# Recognizing an aromatic and polar surface on a Streptomyces protein

A surface that mixes aromatic rings with charged and polar groups makes two demands: a binder must cover the rings closely, yet leave the polar groups with partners or access to water. The site considered here, on a cellulose binding domain-containing protein from Streptomyces, poses this problem to a 65-residue minibinder.

Target sequence: MVTEWPEGFKAAVTLTSRKALDDWRVTWTFRDSQRVTQMWDGEFTQAGAKVTATAADYNKRVKAGGSLSVGFLGTWNDGNRPPGAFTLNGRPCAD

Starting binder: SIDLREAKEAVEAIARRLFPSPDVKVHVVALRDPKGNIVFDILLLVREGRGNRGFEFVFTVPDPN

A model of the two together, with the target as the first chain:
């Protein structure tokens, strides 16, 4: 889900895990010049186009078949295509 | 008609006075919908250990012009 305005956007990333997790780390790669500026339900770092999102203290445990999610604000310039190359705990994600 | 920038700033100011704690960050986006109403998307980010919990409030206000 993405909400856009001039040079800004709000989005969420939701993933489902088949395995139970005690902690999680998600990465994705933006396709345009997007930068994350704020994140909730997780913490972020960004190197170039690649964002790393890590669990907050209160949502780091995920039951088998459960979902994890982060929300974030970002900036964009000259395009805001959806990101790709999602990984969860170092493994590529389907979908 | 109402200036979106001024509306956004007014709502932000009110929210910051209501939630002055350094553990709460306020972000407000003001947009027009296709009918010309002003939609406020208010996001409160509340620090809780490692990470922030997000609370989102969305309000639509008619623009009389």

Three binder strands and a loop initially face the target's Trp5, Trp40, Tyr58 and Leu73, along with its polar Lys10, Gln38, Asp41, Glu43 and Asp57. Every structure and effect on binding described here is computed, not measured. Each design mutates the binder and is compared with the working design, the highest ranked up to that point.

## 1. Positions 25 and 50

Lys25 to Ser with Arg50 to Gln ranks lower than the starting binder. Lys25, on the first strand, hydrogen-bonds to the target's Gln38, while Arg50, in the loop, forms salt bridges with the target's Glu43 and Asp57. Lost reach and charge may both matter, but the variant cannot be placed reliably.

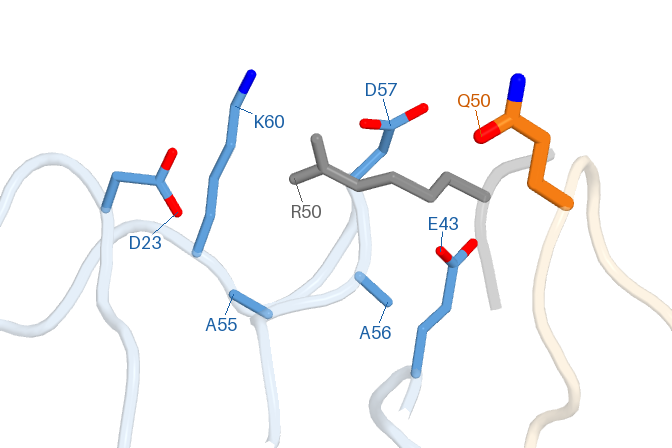
Arg50 to Gln near the target's Glu43 and Asp57, with the old side chain gray, the new one orange and target residues blue. The close-ups each come from a single predicted structure, whose polar contacts are dashed; the description keeps to bonds found in a majority of the models.

## 2. Positions 41 and 48

Changing Asp41 to Arg and Glu48 to Met gives an expected weaker binder. These second-strand residues normally pair with the target's Lys10 and rest against its Tyr58, respectively. Arginine could turn the first attraction into repulsion, although the new arrangement is uncertain.

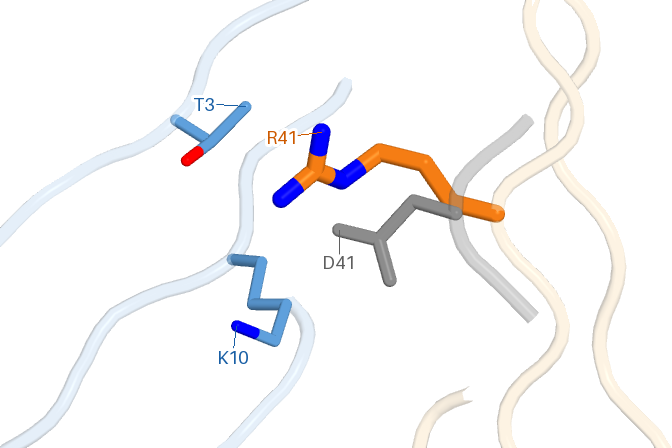
Asp41 to Arg beside the target's Thr3 and Lys10.

## 3. Positions 43 and 53

Leu43 to Trp, combined with Arg53 to Met, ranks lower. Leu43, on the second strand, meets the target's Trp40 and Leu73; Arg53, on the third, lies along its Tyr58. The bulky indole may fit poorly, but no dependable complex emerges to show this.

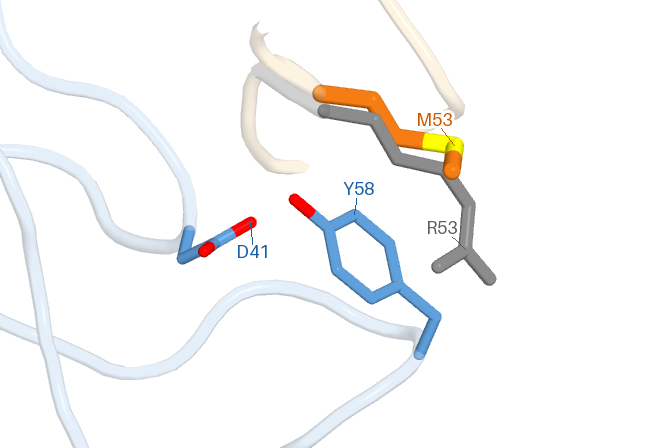
Arg53 to Met with the target's Asp41 and Tyr58.

## 4. Positions 27 and 56

With His27 to Thr and Glu56 to Tyr, the design is expected to be a weaker binder. Threonine offers less surface to the target's Gln38 and Leu73, and tyrosine cannot keep Glu56's salt bridge to the target's Lys10. The binder's position is again unresolved.

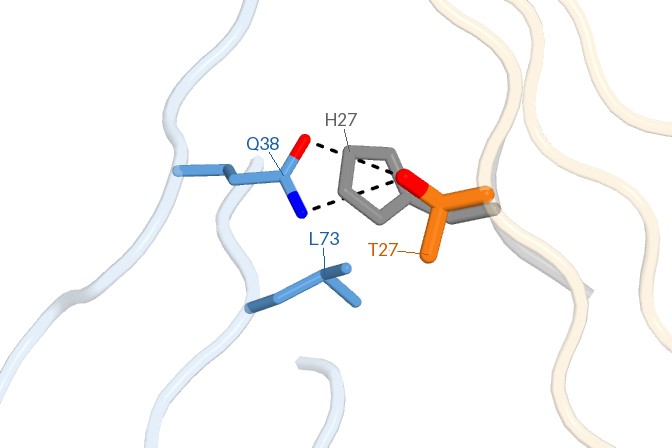
His27 to Thr near the target's Gln38 and Leu73.

## 5. Positions 27 and 58

His27 to Phe with Val58 to Ile ranks higher and becomes the working design. Phenylalanine keeps histidine's contacts with the target's Gln38 and Leu73, and its nonpolar ring plausibly suits the leucine better. The binder's Leu45 loses touch with Gln38. Binder position 58 has no persistent target contact before or after, though an indirect contribution remains possible.

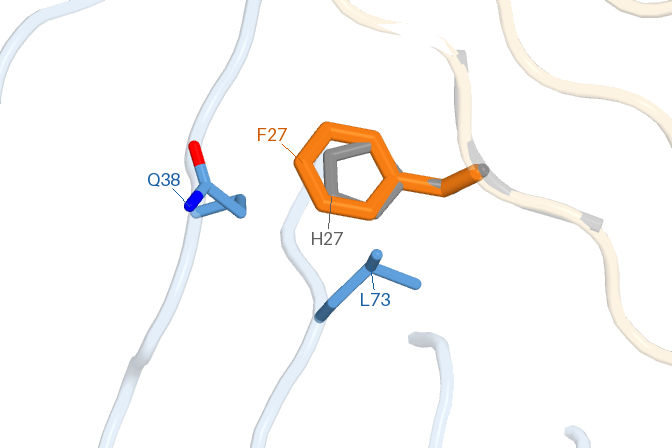
His27 to Phe against the target's Gln38 and Leu73.

## 6. Positions 29 and 50

Val29 to Ile and Arg50 to Lys yield an expected stronger binder, and both are carried forward. On the first strand, isoleucine's extra carbon extends contact from the target's Trp5 to its Lys10. Lys50 loses the salt bridge to the target's Glu43 but stays against it, retaining hydrogen bonds to the target's Ala55 and Asp57. Added nonpolar contact may explain the gain, but neither mutation is tested alone.

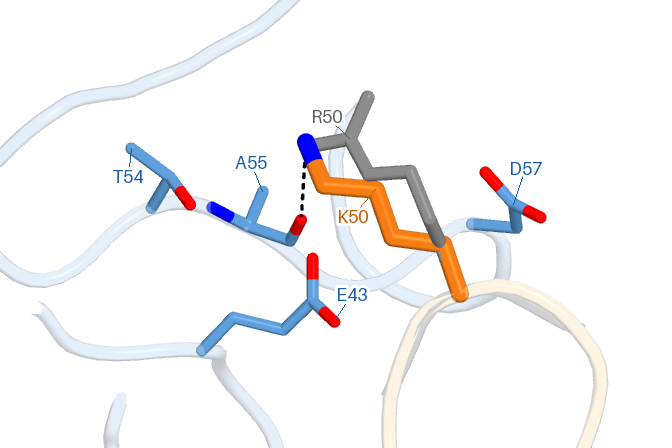
Arg50 to Lys among the target's Glu43, Ala55 and Asp57.

## 7. Positions 50 and 53

The pair Lys50 to Glu and Arg53 to Leu ranks far lower. Glu50 gives up the loop's hydrogen bonds and brings a negative charge near the target's Glu43, a likely source of repulsion. Leu53 still meets the target's Tyr58, but its backbone hydrogen bond to that residue is gone.

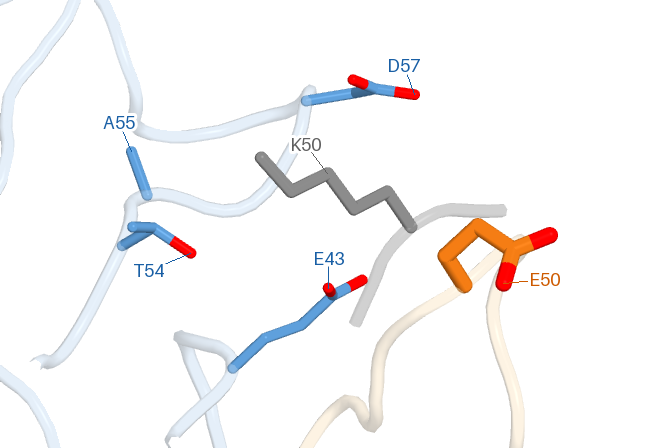
Lys50 to Glu near the target's Glu43 and Asp57.

## 8. Positions 43 and 54

Leu43 to Trp with Gly54 to His is expected to be a much weaker binder. Trp43 adds the target's Trp5 and Lys10 to leucine's contacts, and His54 hydrogen-bonds to the target's Trp40, which glycine only grazed. However, the binder's Ile29 loses Lys10. Crowding is a possible explanation; more contact need not mean a better fit.

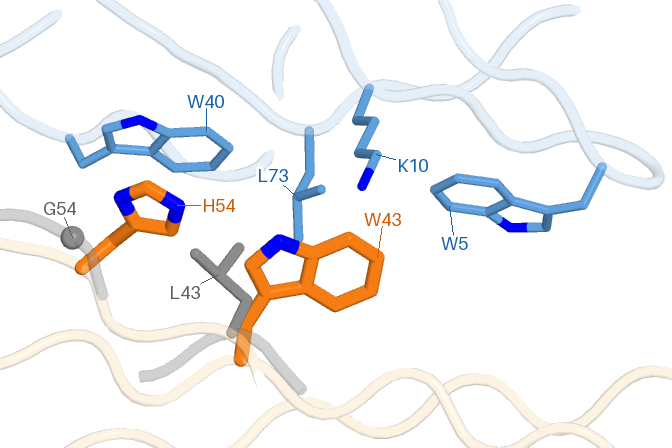
Leu43 to Trp and Gly54 to His with the target's Trp5, Lys10, Trp40 and Leu73.

## 9. Positions 45 and 48

Leu45 to Ile and Glu48 to Ser produce a design that ranks lower. Ile45 keeps the target's Trp40 and adds its Gln38, but the short Ser48 no longer reaches the target's Tyr58. The binder's Arg53 also loses its backbone hydrogen bond there, suggesting that poorer coverage of this ring is costly.

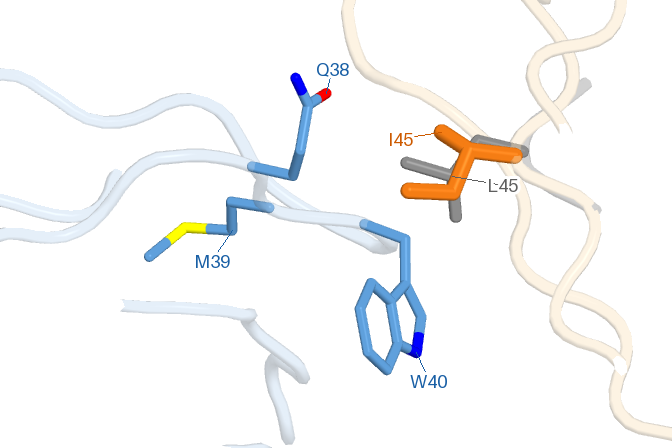
Leu45 to Ile beside the target's Gln38, Met39 and Trp40.

## 10. Positions 25 and 53

Mutating Lys25 to Ser and Arg53 to Tyr leaves the design ranked far lower. Serine loses the hydrogen bond to the target's Gln38, whereas Tyr53 preserves arginine's contacts with the target's Tyr58. The missing bond is the visible difference, but removing two positive charges may also count.

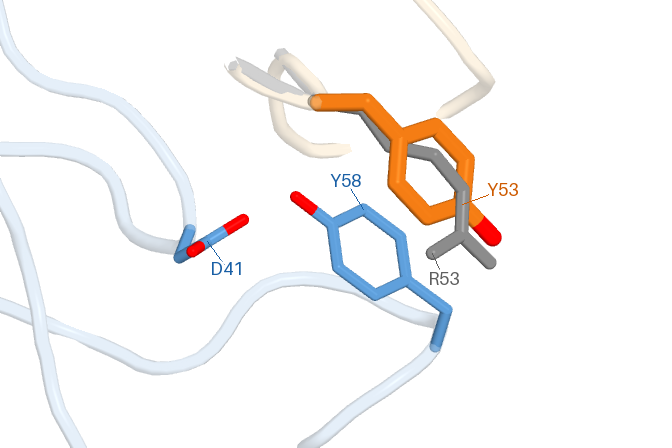
Arg53 to Tyr near the target's Asp41 and Tyr58.

## 11. Positions 27 and 50

Phe27 to Tyr together with Lys50 to Leu is expected to be a far weaker binder. Tyr27 gains a hydrogen bond to the target's Gln38 while the binder's Lys25 loses one, perhaps a mere exchange. Leu50 only brushes the target's Glu43 and forfeits the loop's hydrogen bonds, as might be expected of a hydrocarbon facing an acidic patch.

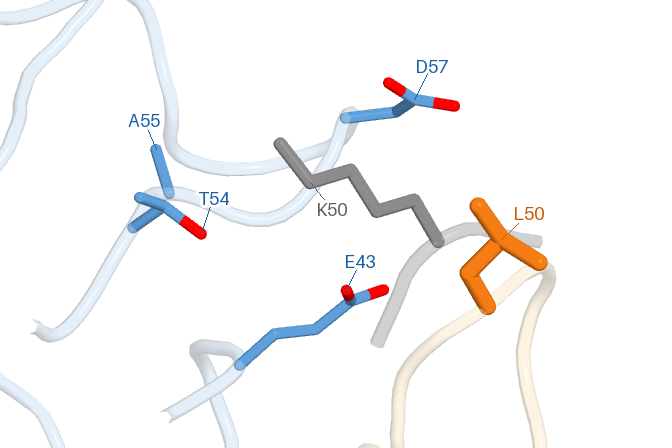
Lys50 to Leu near the target's Glu43, Ala55 and Asp57.

## 12. Positions 48 and 52

Glu48 to Val with Asn52 to Tyr ranks about level, and the working design stands. Valine still touches the target's Tyr58. Tyr52 keeps the hydrogen bonds to the target's Asp41 and Tyr58, which use the binder's backbone and so can survive a side-chain change. Gains and losses elsewhere appear to balance.

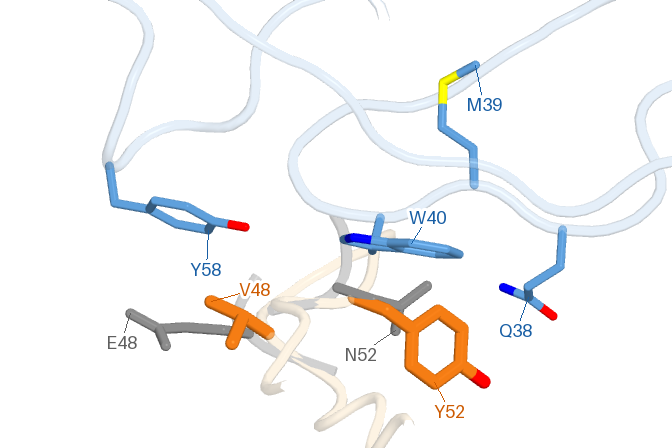
Asn52 to Tyr and Glu48 to Val with the target's Gln38, Met39, Trp40 and Tyr58.

## 13. Positions 43 and 45

Replacing two second-strand residues, Leu43 to Phe and Leu45 to Tyr, gives a design that ranks much lower. Both leucines normally lie against the target's Trp40. Two rigid rings may overfill that space, though no credible placement is available to confirm it.

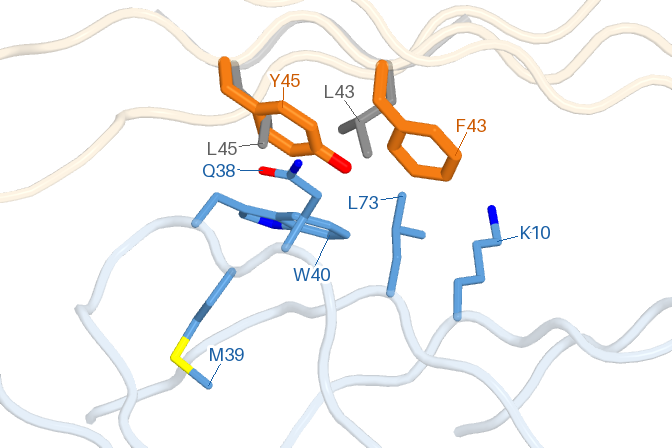
Leu43 to Phe and Leu45 to Tyr around the target's Gln38, Trp40 and Leu73.

## 14. Positions 51 and 54

Gly51 to Ala with Gly54 to Pro is expected to be a stronger binder and becomes the working design. Where the third-strand glycines made only glancing contact, Ala51 meets the target's Gly42 and Ala56, and Pro54 its Trp40 and Asp41. The binder's Asn52 now touches Trp40 and hydrogen-bonds to the backbone of the target's Met39, although the binder's Lys50 loses its hydrogen bonds. These compact residues probably fill gaps and may also stiffen the strand.

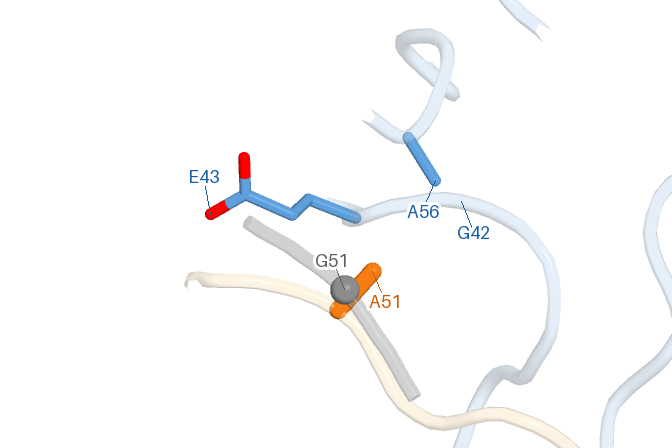
Gly51 to Ala beside the target's Gly42, Glu43 and Ala56.

## 15. Positions 29 and 51

Ile29 to Phe and Ala51 to Val rank far lower as a pair. Phe29 keeps the target's Trp5 but trades its Lys10 for Leu73, and Val51 additionally reaches the target's Asp41 and Tyr58. Meanwhile the binder's Leu31 leaves Trp5, and its Glu48 and Asn52 lose Tyr58. The added bulk seems to displace neighbors.

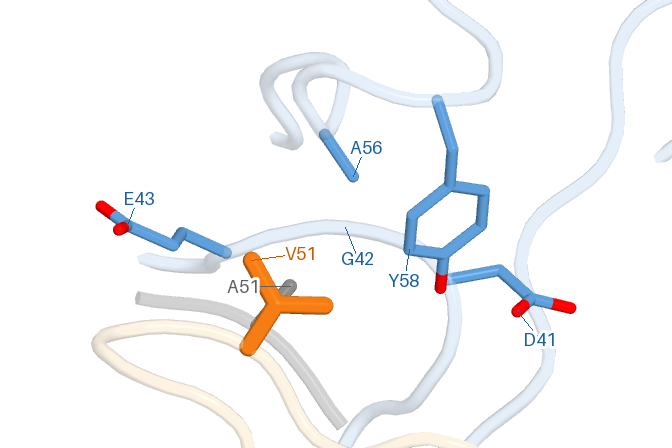
Ala51 to Val among the target's Asp41, Gly42, Ala56 and Tyr58.

## 16. Positions 51 and 52

With Ala51 to His and Asn52 to Phe, a much weaker binder is expected. His51 leaves the target's Gly42 for its Glu43 and Tyr58. Phe52 retains only the backbone pairing with the target's Asp41, and has no amide side chain to bond to the target's Met39. The strand appears too closely fitted for these two rings.

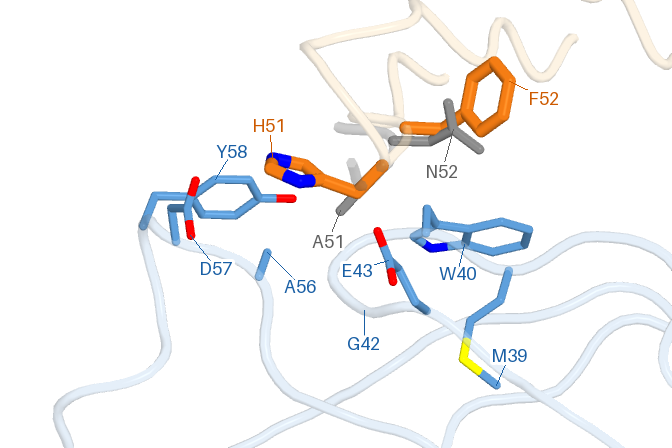
Ala51 to His and Asn52 to Phe with the target's Met39, Trp40, Gly42, Glu43 and Tyr58.

## 17. Positions 53 and 56

Arg53 to Met with Glu56 to Lys ranks far lower. Methionine replaces a charged neighbor of the target's Tyr58, and lysine puts a positive charge where glutamate paired with the target's Lys10. Repulsion is plausible, but the variant's own arrangement is uncertain.

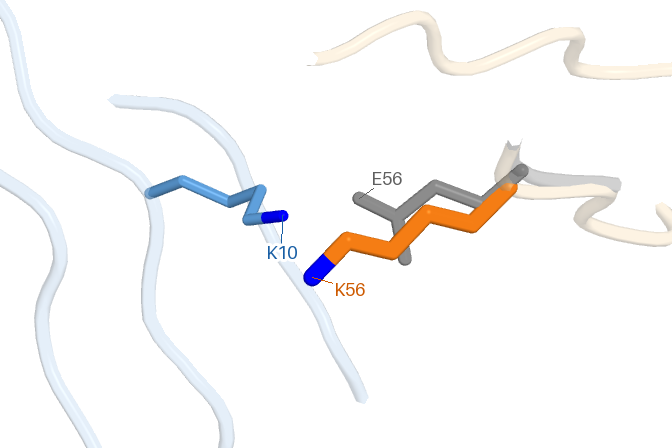
Glu56 to Lys near the target's Lys10, with the variant laid onto the earlier design's pose.

## 18. Positions 29 and 45

The combination of Ile29 to Leu and Leu45 to Arg is expected to be a far weaker binder. Leucine moves the branch point of the side chain facing the target's Trp5 and Lys10, while arginine brings charge to a nonpolar contact with the target's Trp40. Without a reliable complex, the cause remains open.

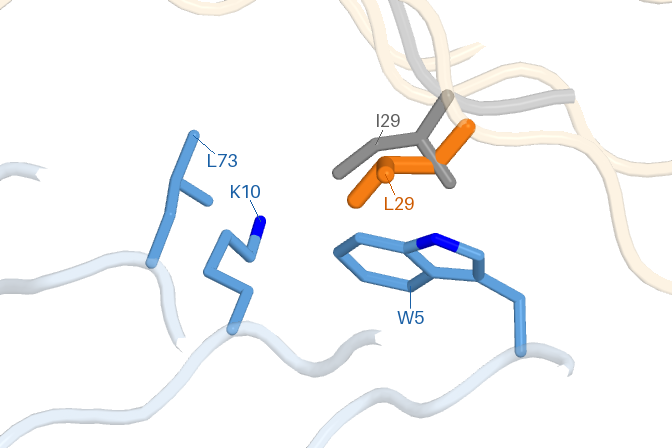
Ile29 to Leu near the target's Trp5, Lys10 and Leu73.

## The resulting binder

Design 14 is the best overall, ranking far higher than the start with a confidently predicted interface. It carries His27 to Phe, Val29 to Ile, Arg50 to Lys, Gly51 to Ala, Gly54 to Pro and Val58 to Ile.

Final binder: SIDLREAKEAVEAIARRLFPSPDVKVFVIALRDPKGNIVFDILLLVREGKANRPFEFIFTVPDPN

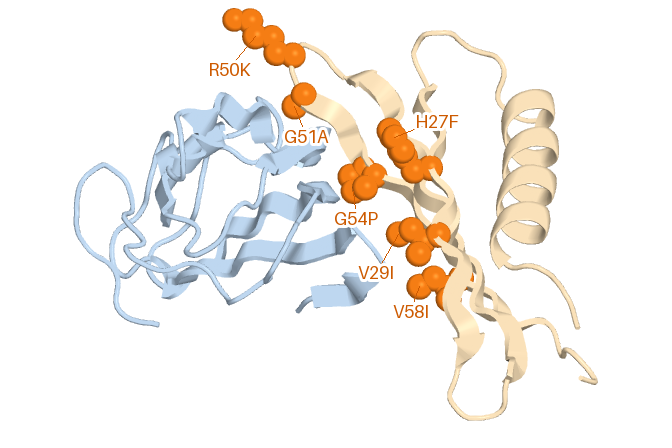
The whole final complex, with the target pale blue, the binder pale orange and side chains that differ from the start as orange spheres.

## What the target asks of a binder

Because mutations come in pairs, individual preferences are inferences. The predictions favor closely sized nonpolar side chains: binder Phe27 against target Leu73, Ile29 and Leu31 against target Trp5, and Leu43 and Leu45 against target Trp40. The third strand favors compact Ala51 and Pro54, with Asn52 bonding to the target's backbone between them.

Around these, the predictions favor binder Asp41 and Glu56 opposite target Lys10, Lys25 reaching target Gln38, and a positive residue at 50 near target Glu43. Target Tyr58 is best kept covered by binder Arg53 and a residue larger than serine at 48. They disfavor charge reversal at binder positions 41, 50 and 56, aromatic rings at 29 and 43, rings or charge at 45, and anything larger than alanine at 51.